The target was a carrier domain-containing protein from the PVC group of bacteria, and the sequence used may represent a single domain. Its binding site comprised helical surfaces and adjoining loops, which were faced by the first two helices of a 94-residue minibinder.

Target sequence: MDENIEQQIKEMIVERLFLKIKPQDMENDKGLIDVYGIDSFNIMEIVVGLEELYGITIKPGEFKLSNFKTVGTIAEFVRSKKK

Starting binder sequence: SLSRALRRFLFILDLIENAVEDLQAQNVEDFKHEVLFIEELFPAASKKRQKIVIKLFEKAIEELDKTIPESKVLRKELKKAKKALERMKKIAAQ

Here is the predicted structure of the unmutated complex.
């Protein structure tokens, strides 16, 4: 169950942001900003997408850009919120 | 919608806080992204919220000026953030 979080995140990002890559071609450790060209508006959409997908809430003051550097760091953040 | 505009504003505030923490911790790459995103999101904020963001970003820059070491790299990035603040002030004045 938790092993699928990275793949689910990739699928959500590609679909939600209309990226021109396949989810399986995203790597867990590559920078979203510098490698995949993710901008600030895209990050906000990712936040909303995570809240919808996992039923979590990212509160004001809880956002850290470092948690959104890669699919891997997002997955770590999601796992920490699902407890 | 109203919740989307509010979330964008709160996101900018979080980015400002992130930027202070990251440059003090000498996380230059993260600081650069935070400043870039602050300036990128800024024009979409209301004029009232733009004034608030400018005040907070100005205070953040003043705090960094006092607290970061004399590093060529860190001082160069702070100078870039000061230039971003000036561009934001011009946008707010329009």
């Amino acid at each position: 169950m938790d092993e699928n979080i990275e793949q689910q995140i990739k699928e959500m990002i590609v679909e939600r942001l209309f990226l021109k890559i396949k989810p399986q071609d995203m790597e867990n450790d590559k920078g979203l900003i510098d490698v995949y060209g993710i901008d600030s508006f895209n990050i906000m959409e990712i936040v909303v997408g995570l809240e919808e997908l996992y039923g979590i809430t990212i509160k004001p003051g809880e956002f850290k850009l470092s948690n959104f550097k890669t699919v891997g760091t997002i997955a770590e953040f999601v796992r920490s919120k699902k407890k | 919608s109203l919740s989307r505009a509010l979330r964008r504003f709160l996101f900018i505030l979080d980015l400002i806080e992130n930027a202070v923490e990251d440059l003090q911790a000498q996380n230059v790459e993260d600081f650069k992204h935070e400043v870039l995103f602050i300036e990128e999101l800024f024009p979409a904020a209301s004029k009232k919220r733009q004034k608030i963001v400018i005040k907070l970003f100005e205070k953040a820059i003043e705090e960094l000026d006092k607290t970061i070491p004399e590093s060529k790299v860190l001082r160069k990035e702070l100078k870039k953030a000061k230039k971003a603040l000036e561009r934001m002030k011009k946008i707010a004045a329009q």

All structures and outcomes came from computational prediction, and none was measured in an assay. Each step introduced binder mutations into the running best, initially the starting design, and was judged against it.

## Step 1: D30Y and F37W

Binder Asp30 formed a salt bridge with target Lys69, while Phe37 lay against target Ile33, Asp39, Ser40, Ile43 and Leu65. The predicted consequence of D30Y and F37W for complex formation was a large loss. No reliable binding pose emerged. Removal of the charge pair, crowding by the larger indole ring, or both may have been responsible.

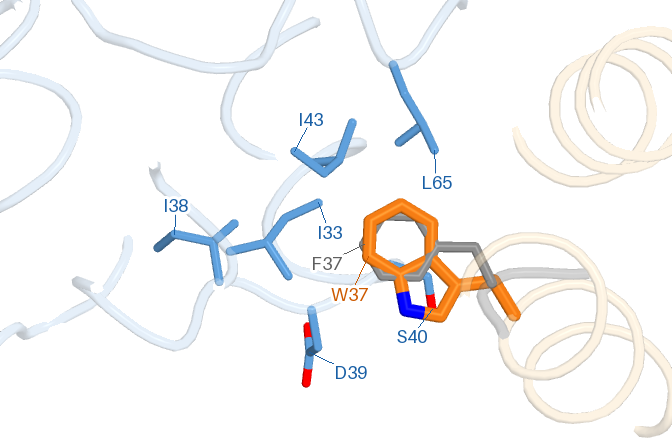
F37W near target Ile33, Ser40, Ile43 and Leu65, with the old side chain gray, the new one orange and target residues blue. In every panel, a dashed line is a polar contact in that particular model; the discussion ignores those that don't recur across predictions.

## Step 2: F11M and F37Y

Binder Phe11 contacted target Ile43, Met44 and Phe63, and Phe37 occupied the patch between target Ile33 and Leu65. With F11M and F37Y, recognition of the target was expected to deteriorate. Met11 no longer reached Ile43, whereas Tyr37 kept the earlier contacts and added a hydrogen bond to the backbone of target Ile38. That bond may not have repaid the cost of burying a hydroxyl, although the mutations were not separated.

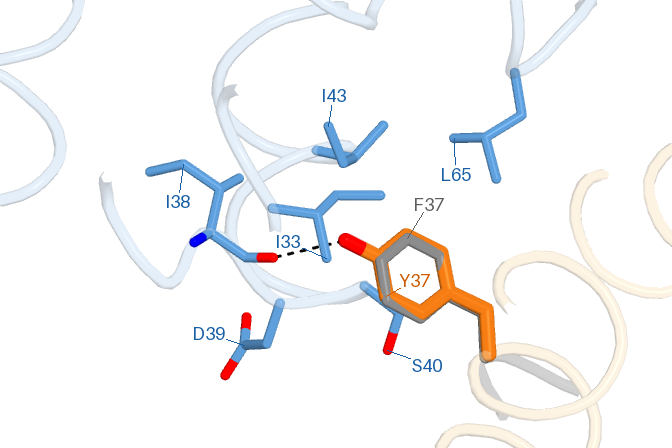
F37Y with target Ile33, Ile38, Ile43 and Leu65.

## Step 3: R8K and E40D

Binder Arg8 rested on target Met44. Binder Glu40 hydrogen-bonded to the side chain and backbone of target Ser40 and touched Phe41, despite the like charge of nearby Asp39. The R8K/E40D variant was predicted to bind less well and was dropped. Both replacements only grazed the target, and the Ser40 hydrogen bonds disappeared, suggesting that charge could not substitute for reach.

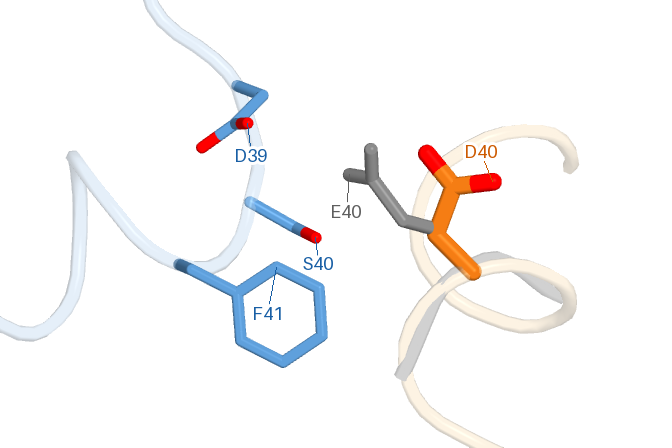
E40D beside target Asp39, Ser40 and Phe41.

## Step 4: H33M and L41Y

Binder His33 touched target Ile33 and hydrogen-bonded to Asp34, while Leu41 covered target Ser40 and Phe41. In the model, H33M and L41Y left interface strength about the same, and the starting design was retained. Met33 lost the hydrogen bond, but Tyr41 gained one to the Ser40 backbone and reached target Met44. These effects may have offset each other.

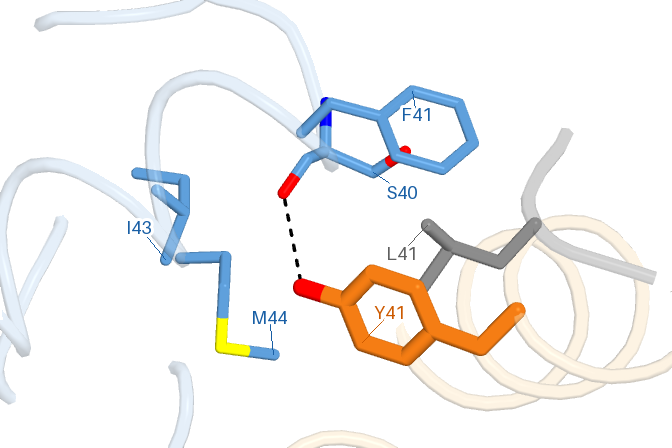
L41Y near target Ser40, Phe41 and Met44.

## Step 5: R8L and F11L

Binder Arg8 and Phe11 shared target Met44, with Phe11 also touching Ile43 and Phe63. The computed verdict on R8L/F11L was an improved binder, which became the running best. Leu8 made only marginal contact, and Leu11 kept Met44 and Phe63. Elsewhere, binder Arg7 reached target Val48, Ala44 met target Phe41, and Asp14 gained a hydrogen bond to the Phe63 backbone, although Phe37 lost Ile43. Smaller side chains may have let the helices settle more favorably, but neither mutation could be credited alone.

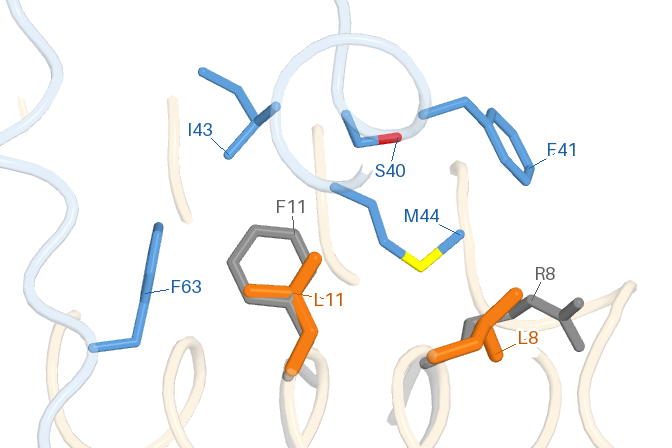
R8L and F11L facing target Phe41, Ile43, Met44 and Phe63.

## Step 6: R7L and A44V

Binder Arg7 lay on target Val48 and formed a salt bridge with Glu51, while Ala44 touched target Phe41. R7L and A44V brought a large predicted loss in complex formation. Leu7 contacted target Met44 and Val47 instead, and Val44 stayed on Phe41. Binder Asp14 and Asn18 also lost hydrogen bonds to the target backbone. Hydrophobic contact apparently did not replace the charge pair, though the bulkier valine may have contributed.

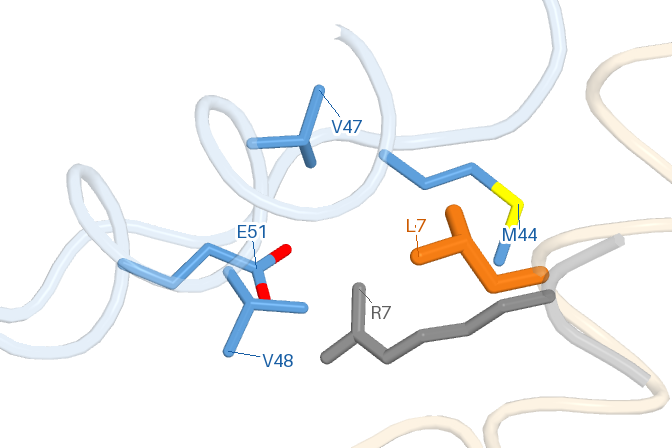
R7L with target Met44, Val47, Val48 and Glu51.

## Step 7: D14M and E21Y

Binder Asp14 hydrogen-bonded to the backbone of target Gly61 and Phe63, and Glu21 paired with target Lys64. Recognition was predicted to deteriorate sharply with D14M and E21Y. Met14 lay against target Pro60 and Phe63 without those bonds, and Tyr21 found no stable partner. This loop probably needed polar groups to satisfy its exposed backbone and lysine.

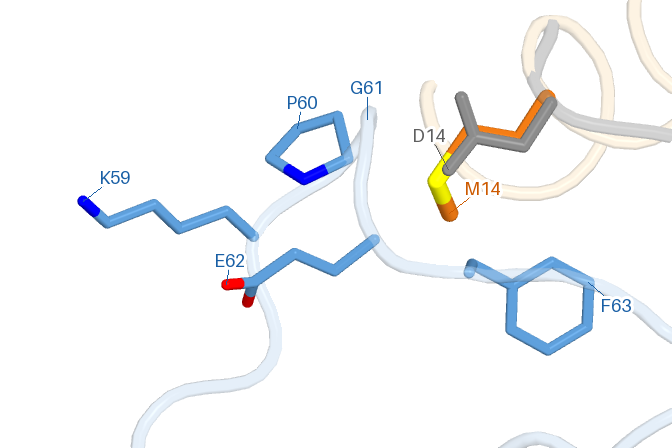
D14M along the target loop from Lys59 to Phe63.

## Step 8: L11F and F37H

Binder Leu11 contacted target Met44 and Phe63, while Phe37 touched target Ile33, Asp39, Ser40 and Leu65. The L11F/F37H variant was dropped, its predicted binding being far worse. It could not be placed reliably on the target. Because the starting design had accommodated Phe11, the smaller, more polar histidine on a largely hydrophobic patch was the likelier cause, though it was not tested alone.

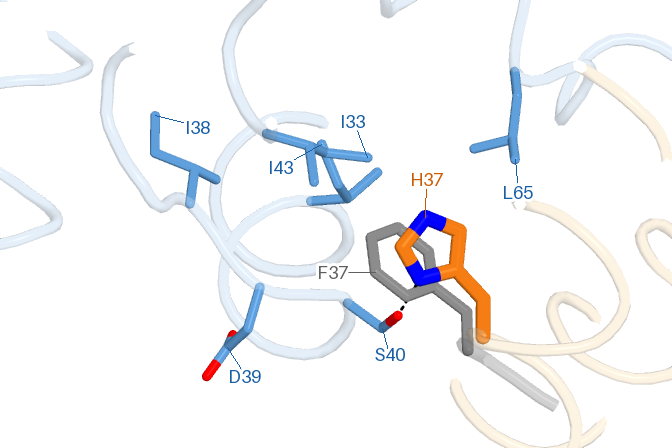
F37H near target Ile33, Ser40, Ile43 and Leu65.

## Step 9: D14I and N18I

Binder Asp14 and Asn18 together hydrogen-bonded to the backbone of target Gly61, Phe63 and Leu65. The model indicated that D14I and N18I greatly weakened the interface. The binding arrangement was uncertain, so new contacts could not be assigned. Isoleucine side chains cannot form hydrogen bonds and would presumably have left the loop backbone without partners.

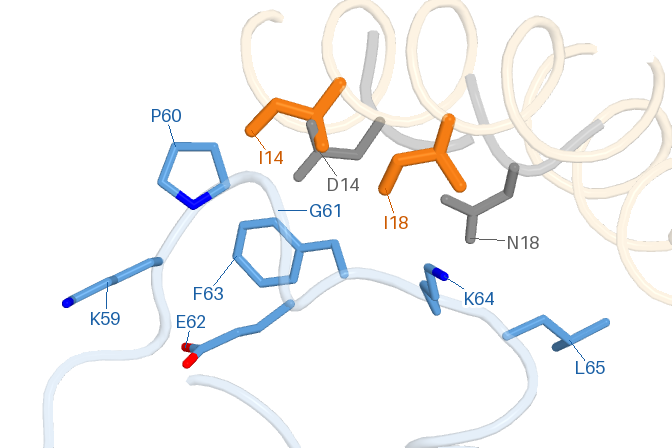
D14I and N18I beside target residues Lys59 to Leu65.

## Step 10: R4N and L15F

Binder Arg4 lay on target Met44 and formed a salt bridge with Glu45, while Leu15 touched target Leu65. R4N/L15F was computed to be a severely impaired binder. Asn4 lost the salt bridge and scarcely reached Met44, and Phe15 contacted target Phe63 instead of Leu65. Binder Phe37 also lost Leu65, and Asp14 its bond to Phe63, suggesting that the larger ring may have disturbed its neighbors.

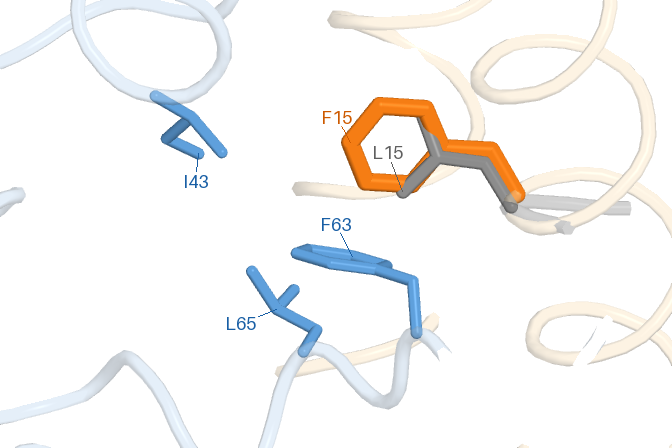
L15F with target Ile43, Phe63 and Leu65.

## Step 11: E40Y and L41S

Binder Glu40 and Leu41 both contacted target Ser40 and Phe41, with Glu40 supplying hydrogen bonds. For E40Y and L41S, the predicted effect on complex formation was a large loss. No dependable pose was obtained. Tyrosine may have fitted the Ser40 bonding geometry poorly, and serine would have offered Phe41 little hydrophobic surface.

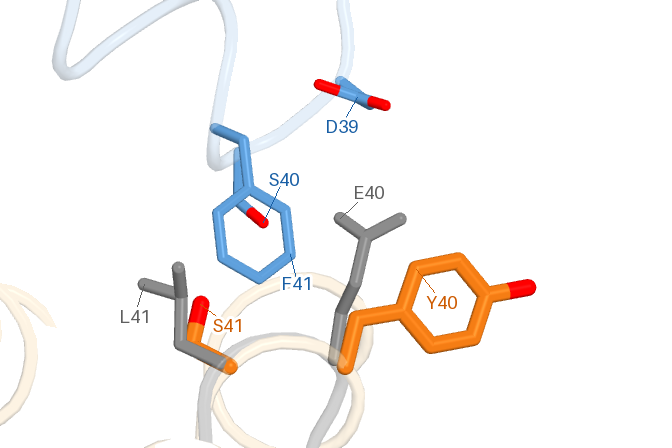
E40Y and L41S, overlaid on the earlier design's pose, beside target Asp39, Ser40 and Phe41.

## Step 12: L6M and L10H

Binder Leu6 had no persistent target contact, and Leu10 rested on target Pro60. With L6M and L10H, recognition was expected to improve, and this variant became the running best. Met6 likewise had no stable partner, and His10 stayed on Pro60. An imidazole can stack against proline, but the contacts did not explain the gain or show which mutation produced it.

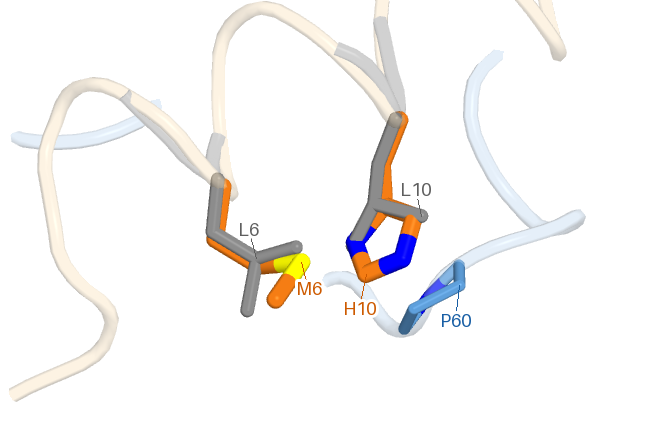
L6M and L10H, shown with target Pro60.

## Step 13: L11I and E40T

Binder Leu11 spanned target Met44 and Phe63, and Glu40 hydrogen-bonded to target Ser40. Predicted binding was worse for L11I/E40T, which was discarded. Ile11 retained only Phe63, while Thr40 touched Ser40 without hydrogen bonding. Binder Arg4 and Arg7 also lost Met44, although Leu8 gained it. As in step 3, a shorter residue at position 40 seemed unable to reproduce the glutamate's bonds.

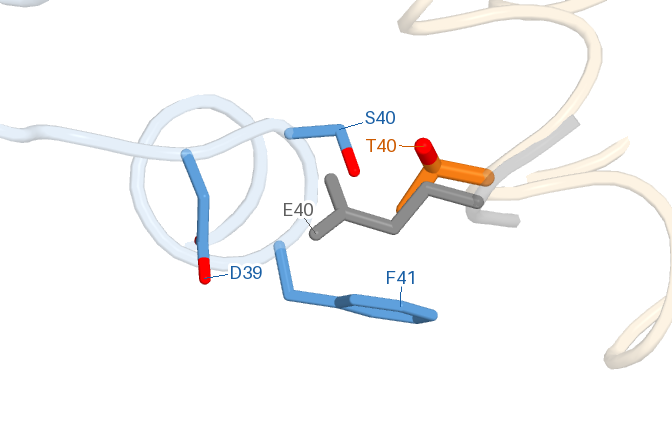
E40T beside target Asp39, Ser40 and Phe41.

## Step 14: R7H and H10I

Binder Arg7 ran across target Met44 and Val48 to pair with Glu51, and His10 touched target Pro60. R7H and H10I markedly weakened the modelled interface. Ile10 kept Pro60, but His7 contacted only Glu51, through a hydrogen bond rather than a salt bridge. Together with step 6, this suggested that both the length and the charge of arginine mattered, although H10I may have shared in the loss.

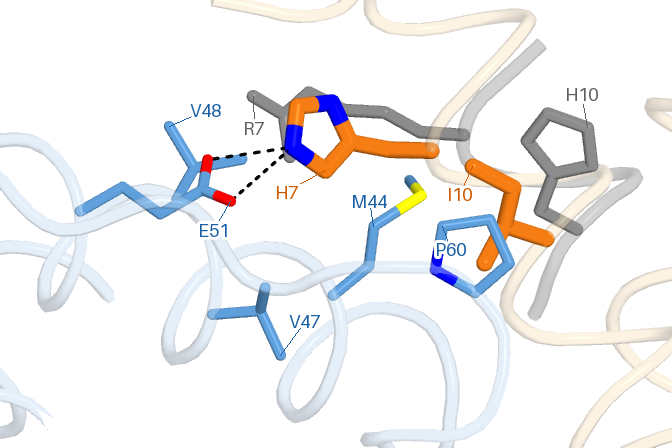
R7H and H10I with target Met44, Val48, Glu51 and Pro60.

## Step 15: N18D and R87K

Binder Asn18 hydrogen-bonded to the backbone of target Phe63 and Leu65, whereas Arg87, in the fourth helix, had no stable target contact. The prediction for N18D/R87K was a strongly impaired binder. Lys87 remained unengaged. Asp18 kept the Leu65 bond and formed a salt bridge with target Lys64, but the Phe63 bond and binder Glu21's bridge to Lys64 were lost. Aspartate lacks asparagine's hydrogen-bond donor and may also have competed with Glu21.

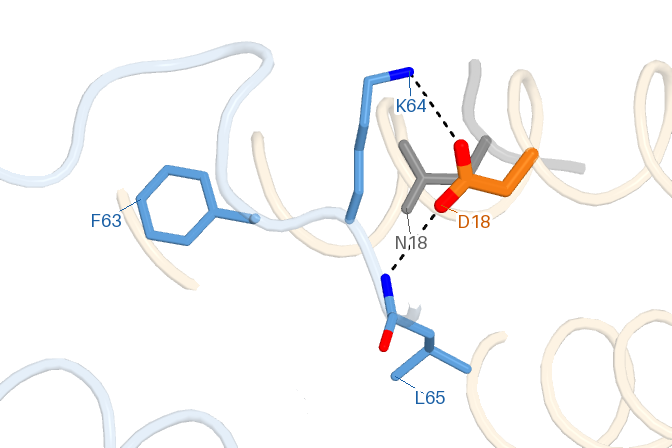
N18D beside target Phe63, Lys64 and Leu65.

## Step 16: E21K and E34D

Binder Glu21 paired with target Lys64, and Glu34 lay against target Leu65. E21K and E34D carried a large predicted penalty for complex formation. Lys21 had no lasting contact, Asp34 only brushed Leu65, and binder Asn18 lost its bond to the Leu65 backbone. Charge reversal opposite Lys64 and shorter reach toward Leu65 plausibly loosened this end of the interface.

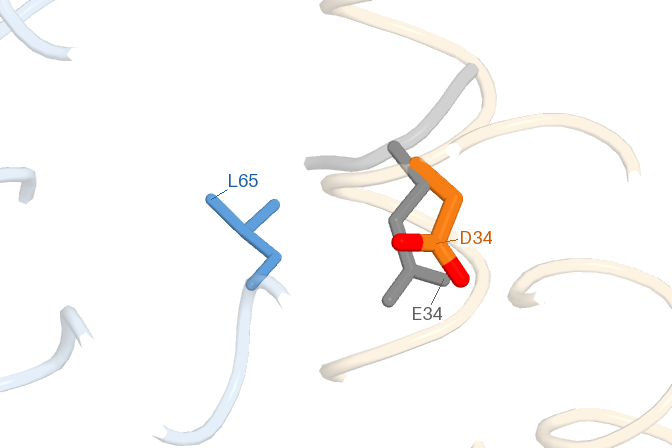
E34D next to target Leu65.

## Final design and target preferences

The best design was that of step 12, carrying L6M, R8L, L10H and F11L. It was predicted to bind far better than the starting design, with a confidently modelled interface.

Final binder sequence: SLSRAMRLFHLILDLIENAVEDLQAQNVEDFKHEVLFIEELFPAASKKRQKIVIKLFEKAIEELDKTIPESKVLRKELKKAKKALERMKKIAAQ

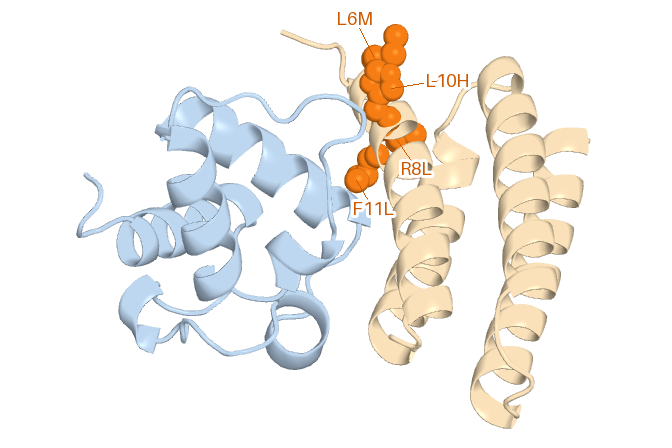
The final complex, with the target pale blue, the binder pale orange and side chains differing from the start as orange spheres.

Because mutations were paired, preferences at individual positions remained inferences. On the binder's first helix, the predictions favored long, positive side chains at 4 and 7 for target Glu45 and Glu51, and leucines at 11 and 15 against target Met44, Phe63 and Leu65. Binder Leu8, Met6 and His10 belonged to the favored pairs, with His10 on target Pro60. The target loop was best served by hydrogen bonds from binder Asp14 and Asn18 and by an acidic residue at 21 opposite its Lys64.

On the second helix, the predictions favored keeping Phe37 on the patch around target Ile33 and Leu65, Asp30 opposite target Lys69, full-length glutamates at 34 and 40, and a sizable side chain at 41 over target Phe41. They argued against enlarging binder residue 37 or making it more polar, shortening side chains that reached the target, reversing paired charges, and trading salt bridges or backbone hydrogen bonds for hydrophobic bulk.